Designing a nanobody against acylphosphatase

How does a protein grip a surface where a helix, a loop and a beta strand lie side by side? This site on acylphosphatase mixes hydrophobic side chains with charged ones and with polar backbone, and any polar group that a binder covers needs compensation for the water it gives up.

Here is the target: MTRRVRALVSGDVQGVGYRWFVRGRAQERGLGGSATNLADGRVEVVLEGPDDDVLAVLRGLTGPDAAGRPTGADVVDEDPQSESGFRTG

And here is the starting nanobody: QVQLQESGGGLVQAGGSLRLSCAVSGIIFSTWVMYWYRQAPGKQRELVAIINELGIPIYADSAKGRFTISRDNTKNTVYLQMDNLKPEDTAVYYCNAVRGTDSYWGQGTQVTVSS

The predicted pose of the binder on its target:
């Protein structure tokens, strides 16, 4: 089953390699989506792909291997958009 | 044997509060990521909150600002404090423990919010 999530990740997550960390994890599982610095200091992460793979990357966004110091995230499910490839911005 | 036992559900009036608990045995609890999900009648199961082994939470939009996930590694228990409950929060709530490819589920606890 294809799942799409959008996560707004809080903490010390900009300018510390966090978006590249997310891209690497997403690419390991072939997920589509993006990681984008927001003006408010958060990183917006979109993940789309198989349910189990999306959840695995999602739980790692604040895990011990994450770049920087994430302090939490807010997540919404979205309808799948058939995205491929992973972008950073 | 791994066991997850949810408790704390029940009938509550809108605006009220409940605290769900999930007691876990058979694993080294402190090394596992804990989830709360819920499933309302006729709907797909949806994520409510995640708390990782470092105690850092992730919240679904529906839970933001009203629900708080926490864990007590000395009691091998994860909690979901639910405040300002609404009829749309009516669902069976499940806890889930995950580490790597291993995943275990509880049986669920019913939460019913009446207007």
């Amino acid at each position: 089953m294809t799942r799409r999530v959008r996560a707004l990740v809080s903490g010390d997550v900009q300018g510390v390699g966090y978006r590249w960390f997310v891209r690497g994890r997403a690419q390991e599982r072939g997920l589509g989506g993006s990681a984008t610095n927001l003006a408010d200091g958060r990183v917006e992460v979109v993940l789309e792909g198989p349910d189990d793979d999306v959840l695995a990357v999602l739980r790692g966004l604040t895990g011990p291997d994450a770049a920087g110091r994430p302090t939490g995230a807010d997540v919404v499910d979205e309808d799948p958009q058939s995205e491929s490839g992973f972008r950073t911005g | 044997q791994v066991q997850l036992q949810e408790s704390g559900g029940g009938l509550v009036q809108a605006g009220g509060s409940l605290r769900l608990s999930c007691a876990v045995s058979g694993i080294i609890f402190s090394t596992w990521v804990m989830y709360w999900y819920r499933q309302a009648p006729g709907k797909q199961r949806e994520l409510v909150a995640i708390i990782n082994e470092l105690g850092i939470p992730i919240y679904a939009d529906s839970a933001k600002g009203r629900f708080t996930i926490s864990r007590d590694n000395t009691k091998n228990t994860v909690y979901l404090q639910m405040d300002n409950l609404k009829p749309e929060d009516t669902a069976v709530y499940y806890c889930n423990a995950v580490r790597g490819t291993d995943s275990y589920w509880g049986q669920g606890t019913q939460v019913t919010v009446s207007s």

Every structure and outcome here is computed, and none has been confirmed by experiment. Numbering runs sequentially along each chain, with no antibody scheme, and residues belong to the binder unless I assign them to the target.

At the start, CDR2 runs along the target's strand at A73 and V75 and meets its loop at T62 and P64, while CDR1 and CDR3 touch target R59 on the helix. A script chooses the substitutions, and we compare each variant with its parent, the best design so far.

1. Swapping in T101P is predicted to leave the nanobody about as good a binder as before. Neither threonine nor proline makes a lasting contact with the target from this CDR3 position, so the stiffer backbone seems to matter little to the interface. We keep T101.

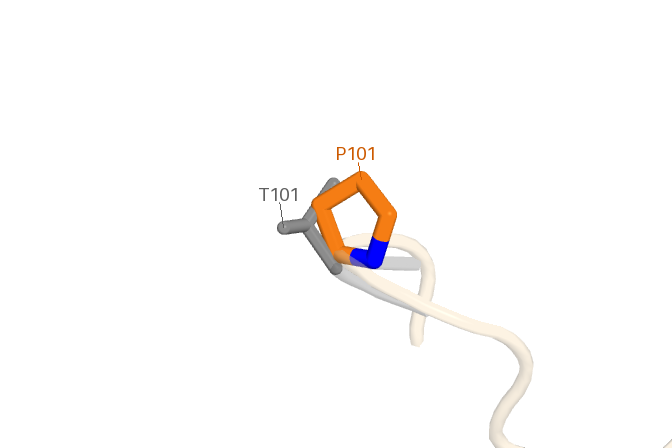
T101P has no target residue near enough to draw; in the close-ups, the old side chain is gray, the new one orange and target residues blue. Each close-up shows one of several predicted models, with close polar atoms joined by dashes; the text goes by what most predictions agree on, which may be fewer bonds.

2. Where P57V+I58V is made, predicted affinity falls steeply. In the parent's CDR2, P57 forms a backbone hydrogen bond with target A73, and I58 rests against target L58, T62, A73 and V75. The variant cannot be placed reliably on the target. Losing the proline ring may loosen the backbone, and shortening the isoleucine may leave a gap, but we cannot separate the two effects.

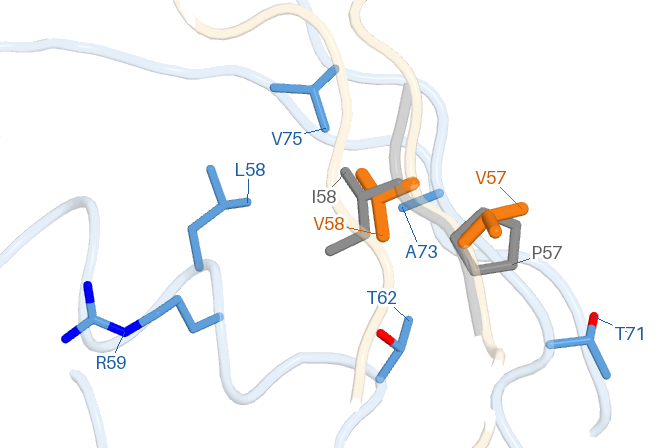
P57V+I58V is shown with target L58, T62, A73 and V75 among its neighbors.

3. The binder bearing Y59L outperforms the parent in the prediction. Tyrosine and leucine make the same backbone-to-backbone hydrogen bonds from CDR2 to target A73 and V75, so the contacts do not explain the gain. Such bonds do not call for a particular side chain, and leucine may simply sit more comfortably here. Y59L is carried forward.

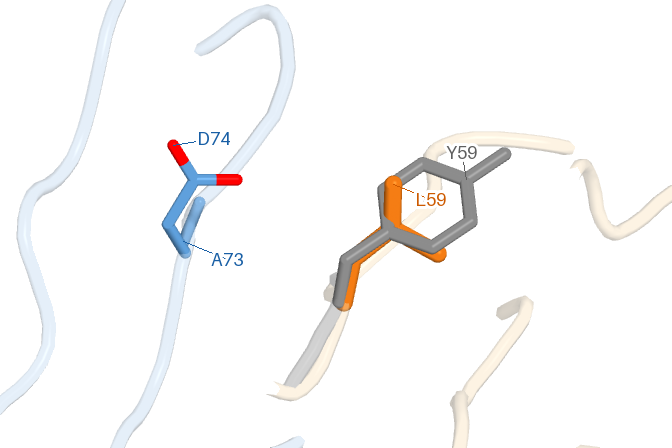
Y59L appears beside target A73 and D74.

4. In silico, L54V should lower affinity for the target sharply. L54, in CDR2, lies against target P64, a nonpolar side chain meeting a nonpolar ring. With valine, no convincing complex emerges. Valine is hydrophobic too, but it is shorter and branches next to the backbone, so reach and shape probably matter at this spot.

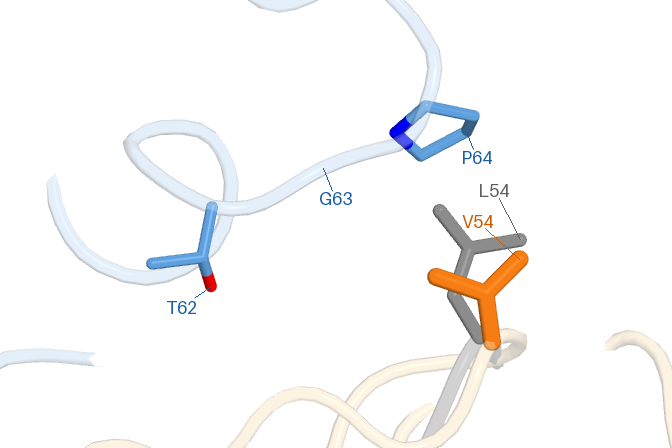
L54V is drawn with target T62, G63 and P64.

5. L59Y+V98L: a much worse binder, by prediction. In the parent, L59 pairs with the backbone of target A73 and V75, and V98 in CDR3 just grazes target R59; the variant has no well-defined binding mode. The starting design docks with tyrosine at 59, which casts some suspicion on the larger residue at 98, although V98L is not tested alone.

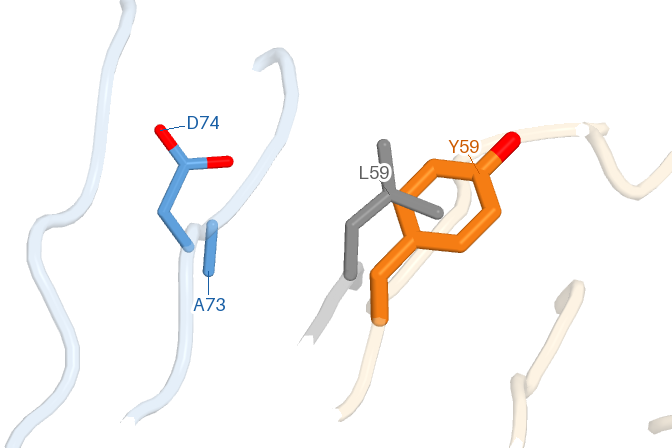
The L59Y substitution of this pair is shown with target A73 and D74.

6. Swapping in S103R is expected to make the nanobody a weaker binder. S103, in CDR3, has no stable contact with the target, whereas arginine brings a positive charge close to target R59. Elsewhere, Y35 loses its packing with target R59, and I58 with target T62. Repulsion between the two arginines plausibly disturbs the wider interface.

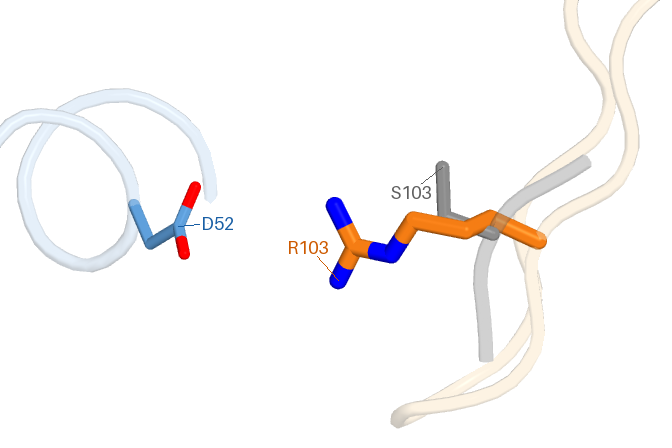
S103R appears with target D52.

7. Where V33A is made, modelled affinity drops a long way. V33, in CDR1, presses against target R59, and the alanine variant finds no dependable placement. Remember that arginine has a hydrocarbon stem beneath its charged tip, which a valine can cover. Removing two methyl groups probably takes that support away.

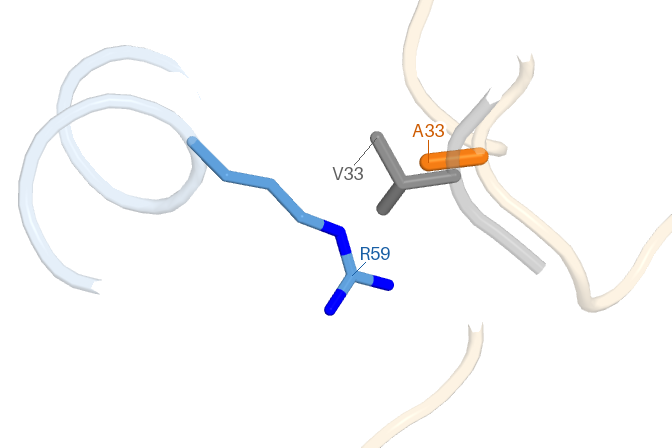
V33A is shown next to target R59.

8. The binder bearing G100P is predicted to underperform the parent. The backbone of G100, in CDR3, hydrogen-bonds to target R59, while proline only brushes that residue. The cost may come from the missing bond or from a reshaped loop, since proline cannot adopt many of the backbone angles open to glycine.

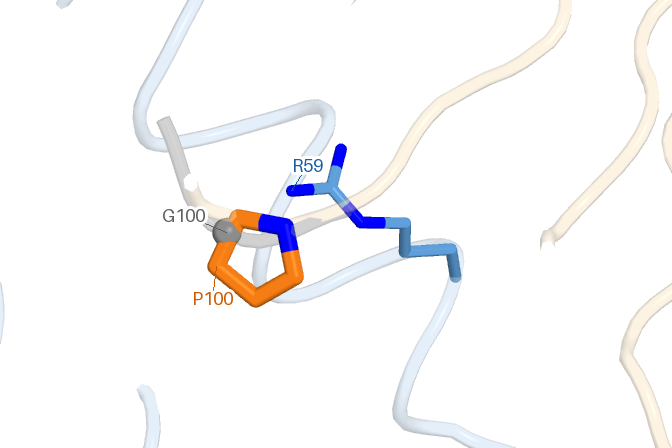
G100P is drawn with target R59.

9. In silico, N52T should raise affinity for the target substantially. N52, in CDR2, hydrogen-bonds to both the backbone and the side chain of target T62. Threonine keeps both bonds and adds packing against the same residue. Its neighbors gain as well: L54 now touches target G63, and I56 adds a backbone hydrogen bond to target T62 and contact with target P70. My reading is that a shorter polar side chain lets CDR2 settle closer to the target's loop. The parent now carries N52T+Y59L.

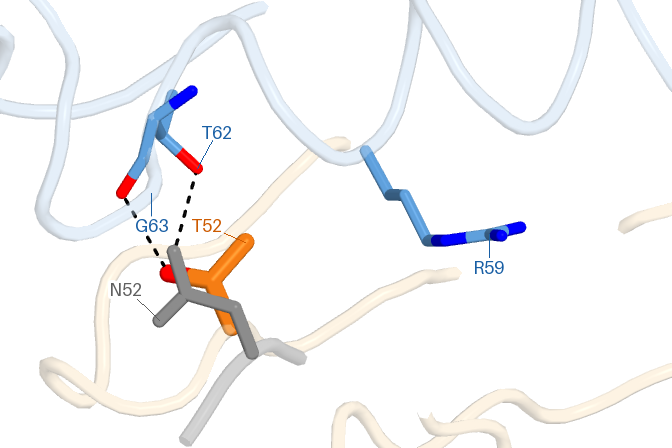
N52T appears with target R59, T62 and G63.

10. I56W: a far weaker binder, as computed. I56, in CDR2, fits among target T62, P70 and T71 while its backbone bonds to the first of these. With tryptophan, the arrangement of the two proteins becomes uncertain. The broad, rigid indole is probably too large for a space that isoleucine already fills.

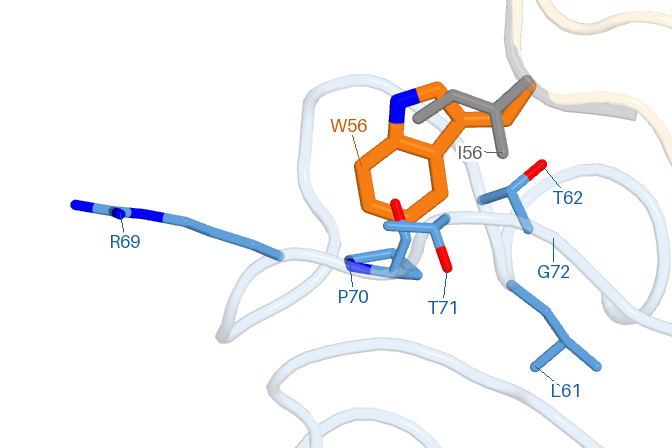
I56W is laid onto the parent's pose, with target T62, P70 and T71 among the residues drawn.

11. Swapping in V98Q is predicted to leave a much weaker binder. V98 makes only glancing contact with target R59, yet the glutamine variant yields no trustworthy complex. So light a contact hardly explains the loss. Perhaps a compact, beta-branched residue supports the base of CDR3 in a way that a flexible polar one cannot.

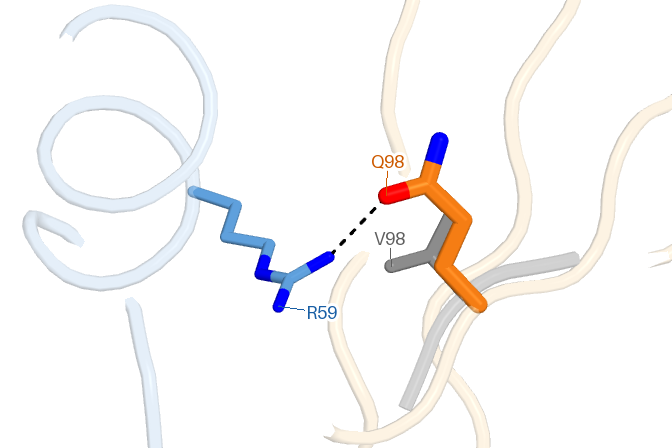
V98Q is shown beside target R59.

12. Where T52R+L59T is made, computed affinity plunges. The parent uses T52 to bond with and nestle against target T62, and L59 to pair with target A73 and V75; the variant has no settled position on the target. Arginine is probably hard to accommodate at 52, and it brings positive charge toward target R59, but L59T may share the responsibility.

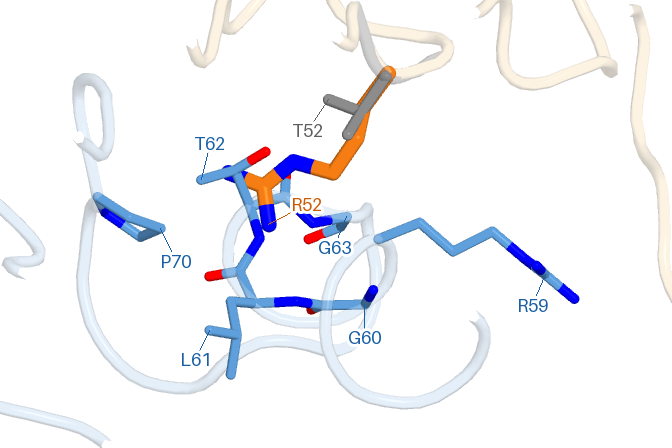
T52R from this pair is laid onto the parent's pose, near target R59, T62, G63 and P70.

13. The binder bearing V98W falls short of the parent in the prediction. Tryptophan turns valine's faint touch on target R59 into real packing, but G100 loses its backbone hydrogen bond to that same arginine. The large ring may displace CDR3 or the arginine itself. Notice that an added contact need not improve a design.

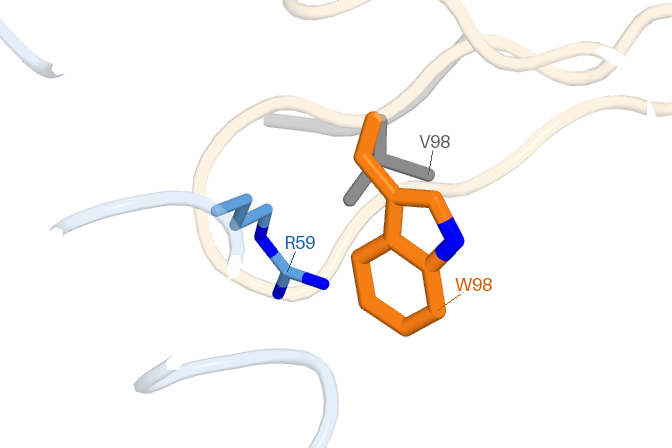
V98W is drawn with target R59.

14. In silico, V33Y should lower affinity greatly. Valine's contact with target R59 gives way to a model in which the nanobody has no clear seat. Put this beside the alanine result, and size looks like the issue at 33: alanine is probably too small to fill the space, and tyrosine too large to enter it.

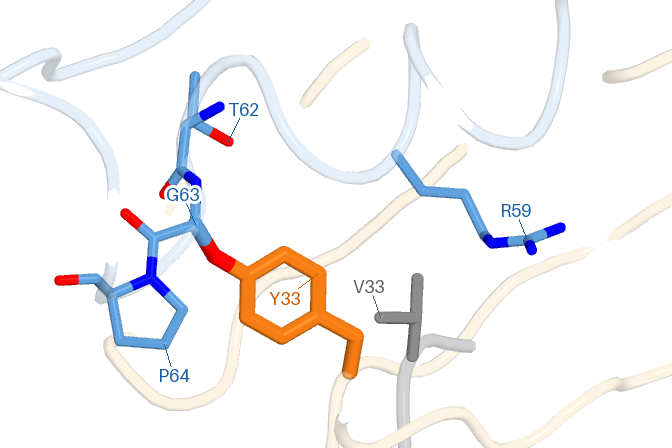
V33Y appears with target R59, T62, G63 and P64.

15. Y35W+T52L: a much poorer predicted binder. In the current parent, Y35 of CDR1 hydrogen-bonds to target R59, and T52 to target T62. The variant cannot be docked with any assurance. Both substitutions remove a hydroxyl and add bulk, so either could account for the loss.

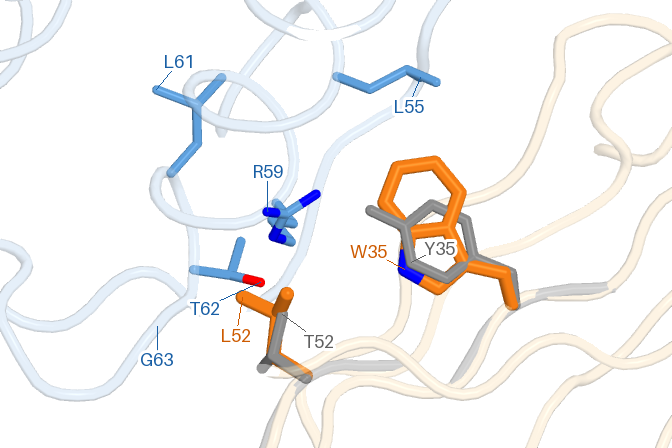
Y35W+T52L is laid onto the parent's pose, with target L55, R59, L61, T62 and G63.

16. Swapping in T52I is expected to weaken binding severely. Isoleucine keeps threonine's beta branch but has an ethyl group in place of the hydroxyl, so its side chain cannot hydrogen-bond to target T62, and no reliable complex results. Since asparagine and threonine both make those bonds, this position appears to need a small polar residue.

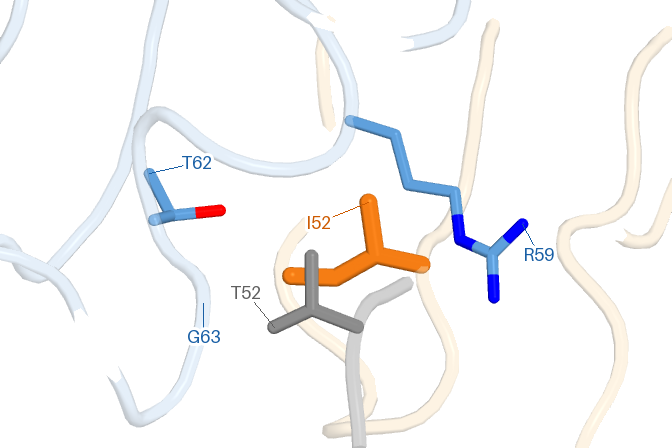
T52I is shown with target R59, T62 and G63.

17. Where W32Y+Y35L is made, predicted affinity climbs. Both positions lie in CDR1, and neither residue at 32 holds a steady contact with the target. At 35, tyrosine's hydrogen bond to target R59 is replaced by leucine's packing. T52 also gains contact with target G63, while G100 loses its bond to target R59, so that bond is evidently dispensable here. Leucine may suit the arginine's stem, though an indirect contribution from W32Y cannot be excluded. Both substitutions are carried forward.

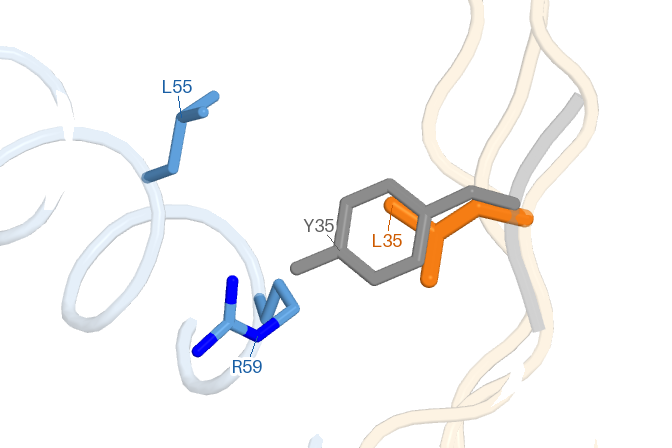
Y35L from this pair is drawn with target L55 and R59.

18. The binder bearing V33D is predicted to perform much like the parent. Aspartate, close to valine in size, keeps the packing against target R59 and adds a salt bridge to it, while T52 loses its contact with target G63. The cost of stripping water from a carboxylate may cancel what the charge pair offers. We keep V33.

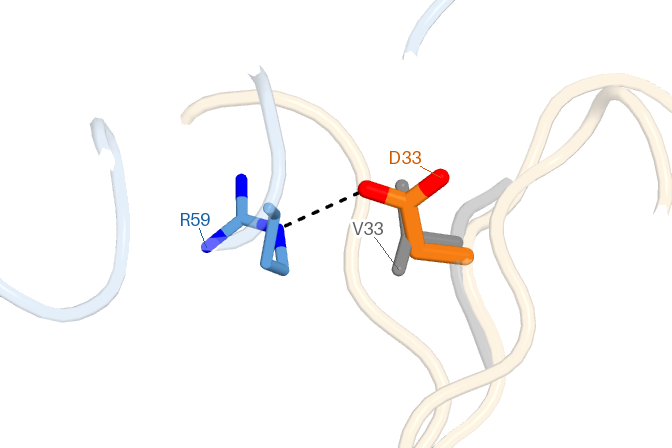
V33D appears beside target R59.

The best design overall is therefore variant 17, which carries W32Y+Y35L+N52T+Y59L. It is predicted to bind far better than the start, with a confidently modelled interface.

Its sequence is: QVQLQESGGGLVQAGGSLRLSCAVSGIIFSTYVMLWYRQAPGKQRELVAIITELGIPILADSAKGRFTISRDNTKNTVYLQMDNLKPEDTAVYYCNAVRGTDSYWGQGTQVTVSS

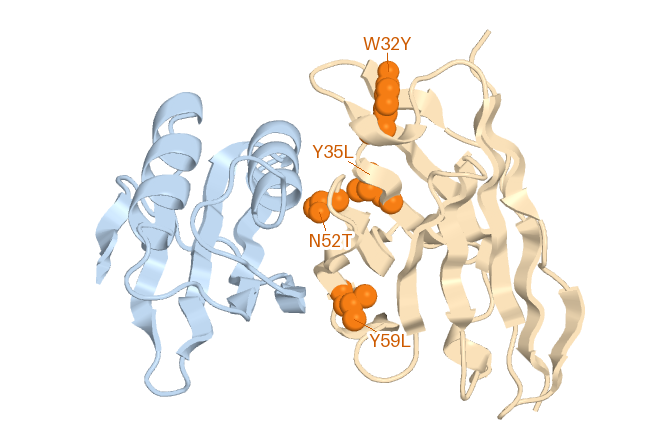
The whole final complex shows the target in pale blue and the binder in pale orange, with the side chains at W32Y, Y35L, N52T and Y59L as orange spheres.

So what does this target want from a binder? Along its strand, the predictions favor backbone pairing, from P57, L59 and D61 to target A73 and V75, with leucine preferred to tyrosine at 59. Beside that pairing, the aliphatic I50 and I58 cover target L58, and K64 lies against target D74. At the target's loop, they favor a small hydrogen-bonding residue at 52, threonine being the best tried, with L54 reaching target P64 and I56 fitting against target T62, P70 and T71.

Around target R59, the predictions favor packing by moderately sized side chains: V33, L35 and V98, with aspartate an equal alternative at 33. They argue against large aromatics at 33, 56 and 98, glutamine at 98, shortening 33 or 54, a hydrophobic or bulky residue at 52, proline at 100, and added positive charge near the target's arginine.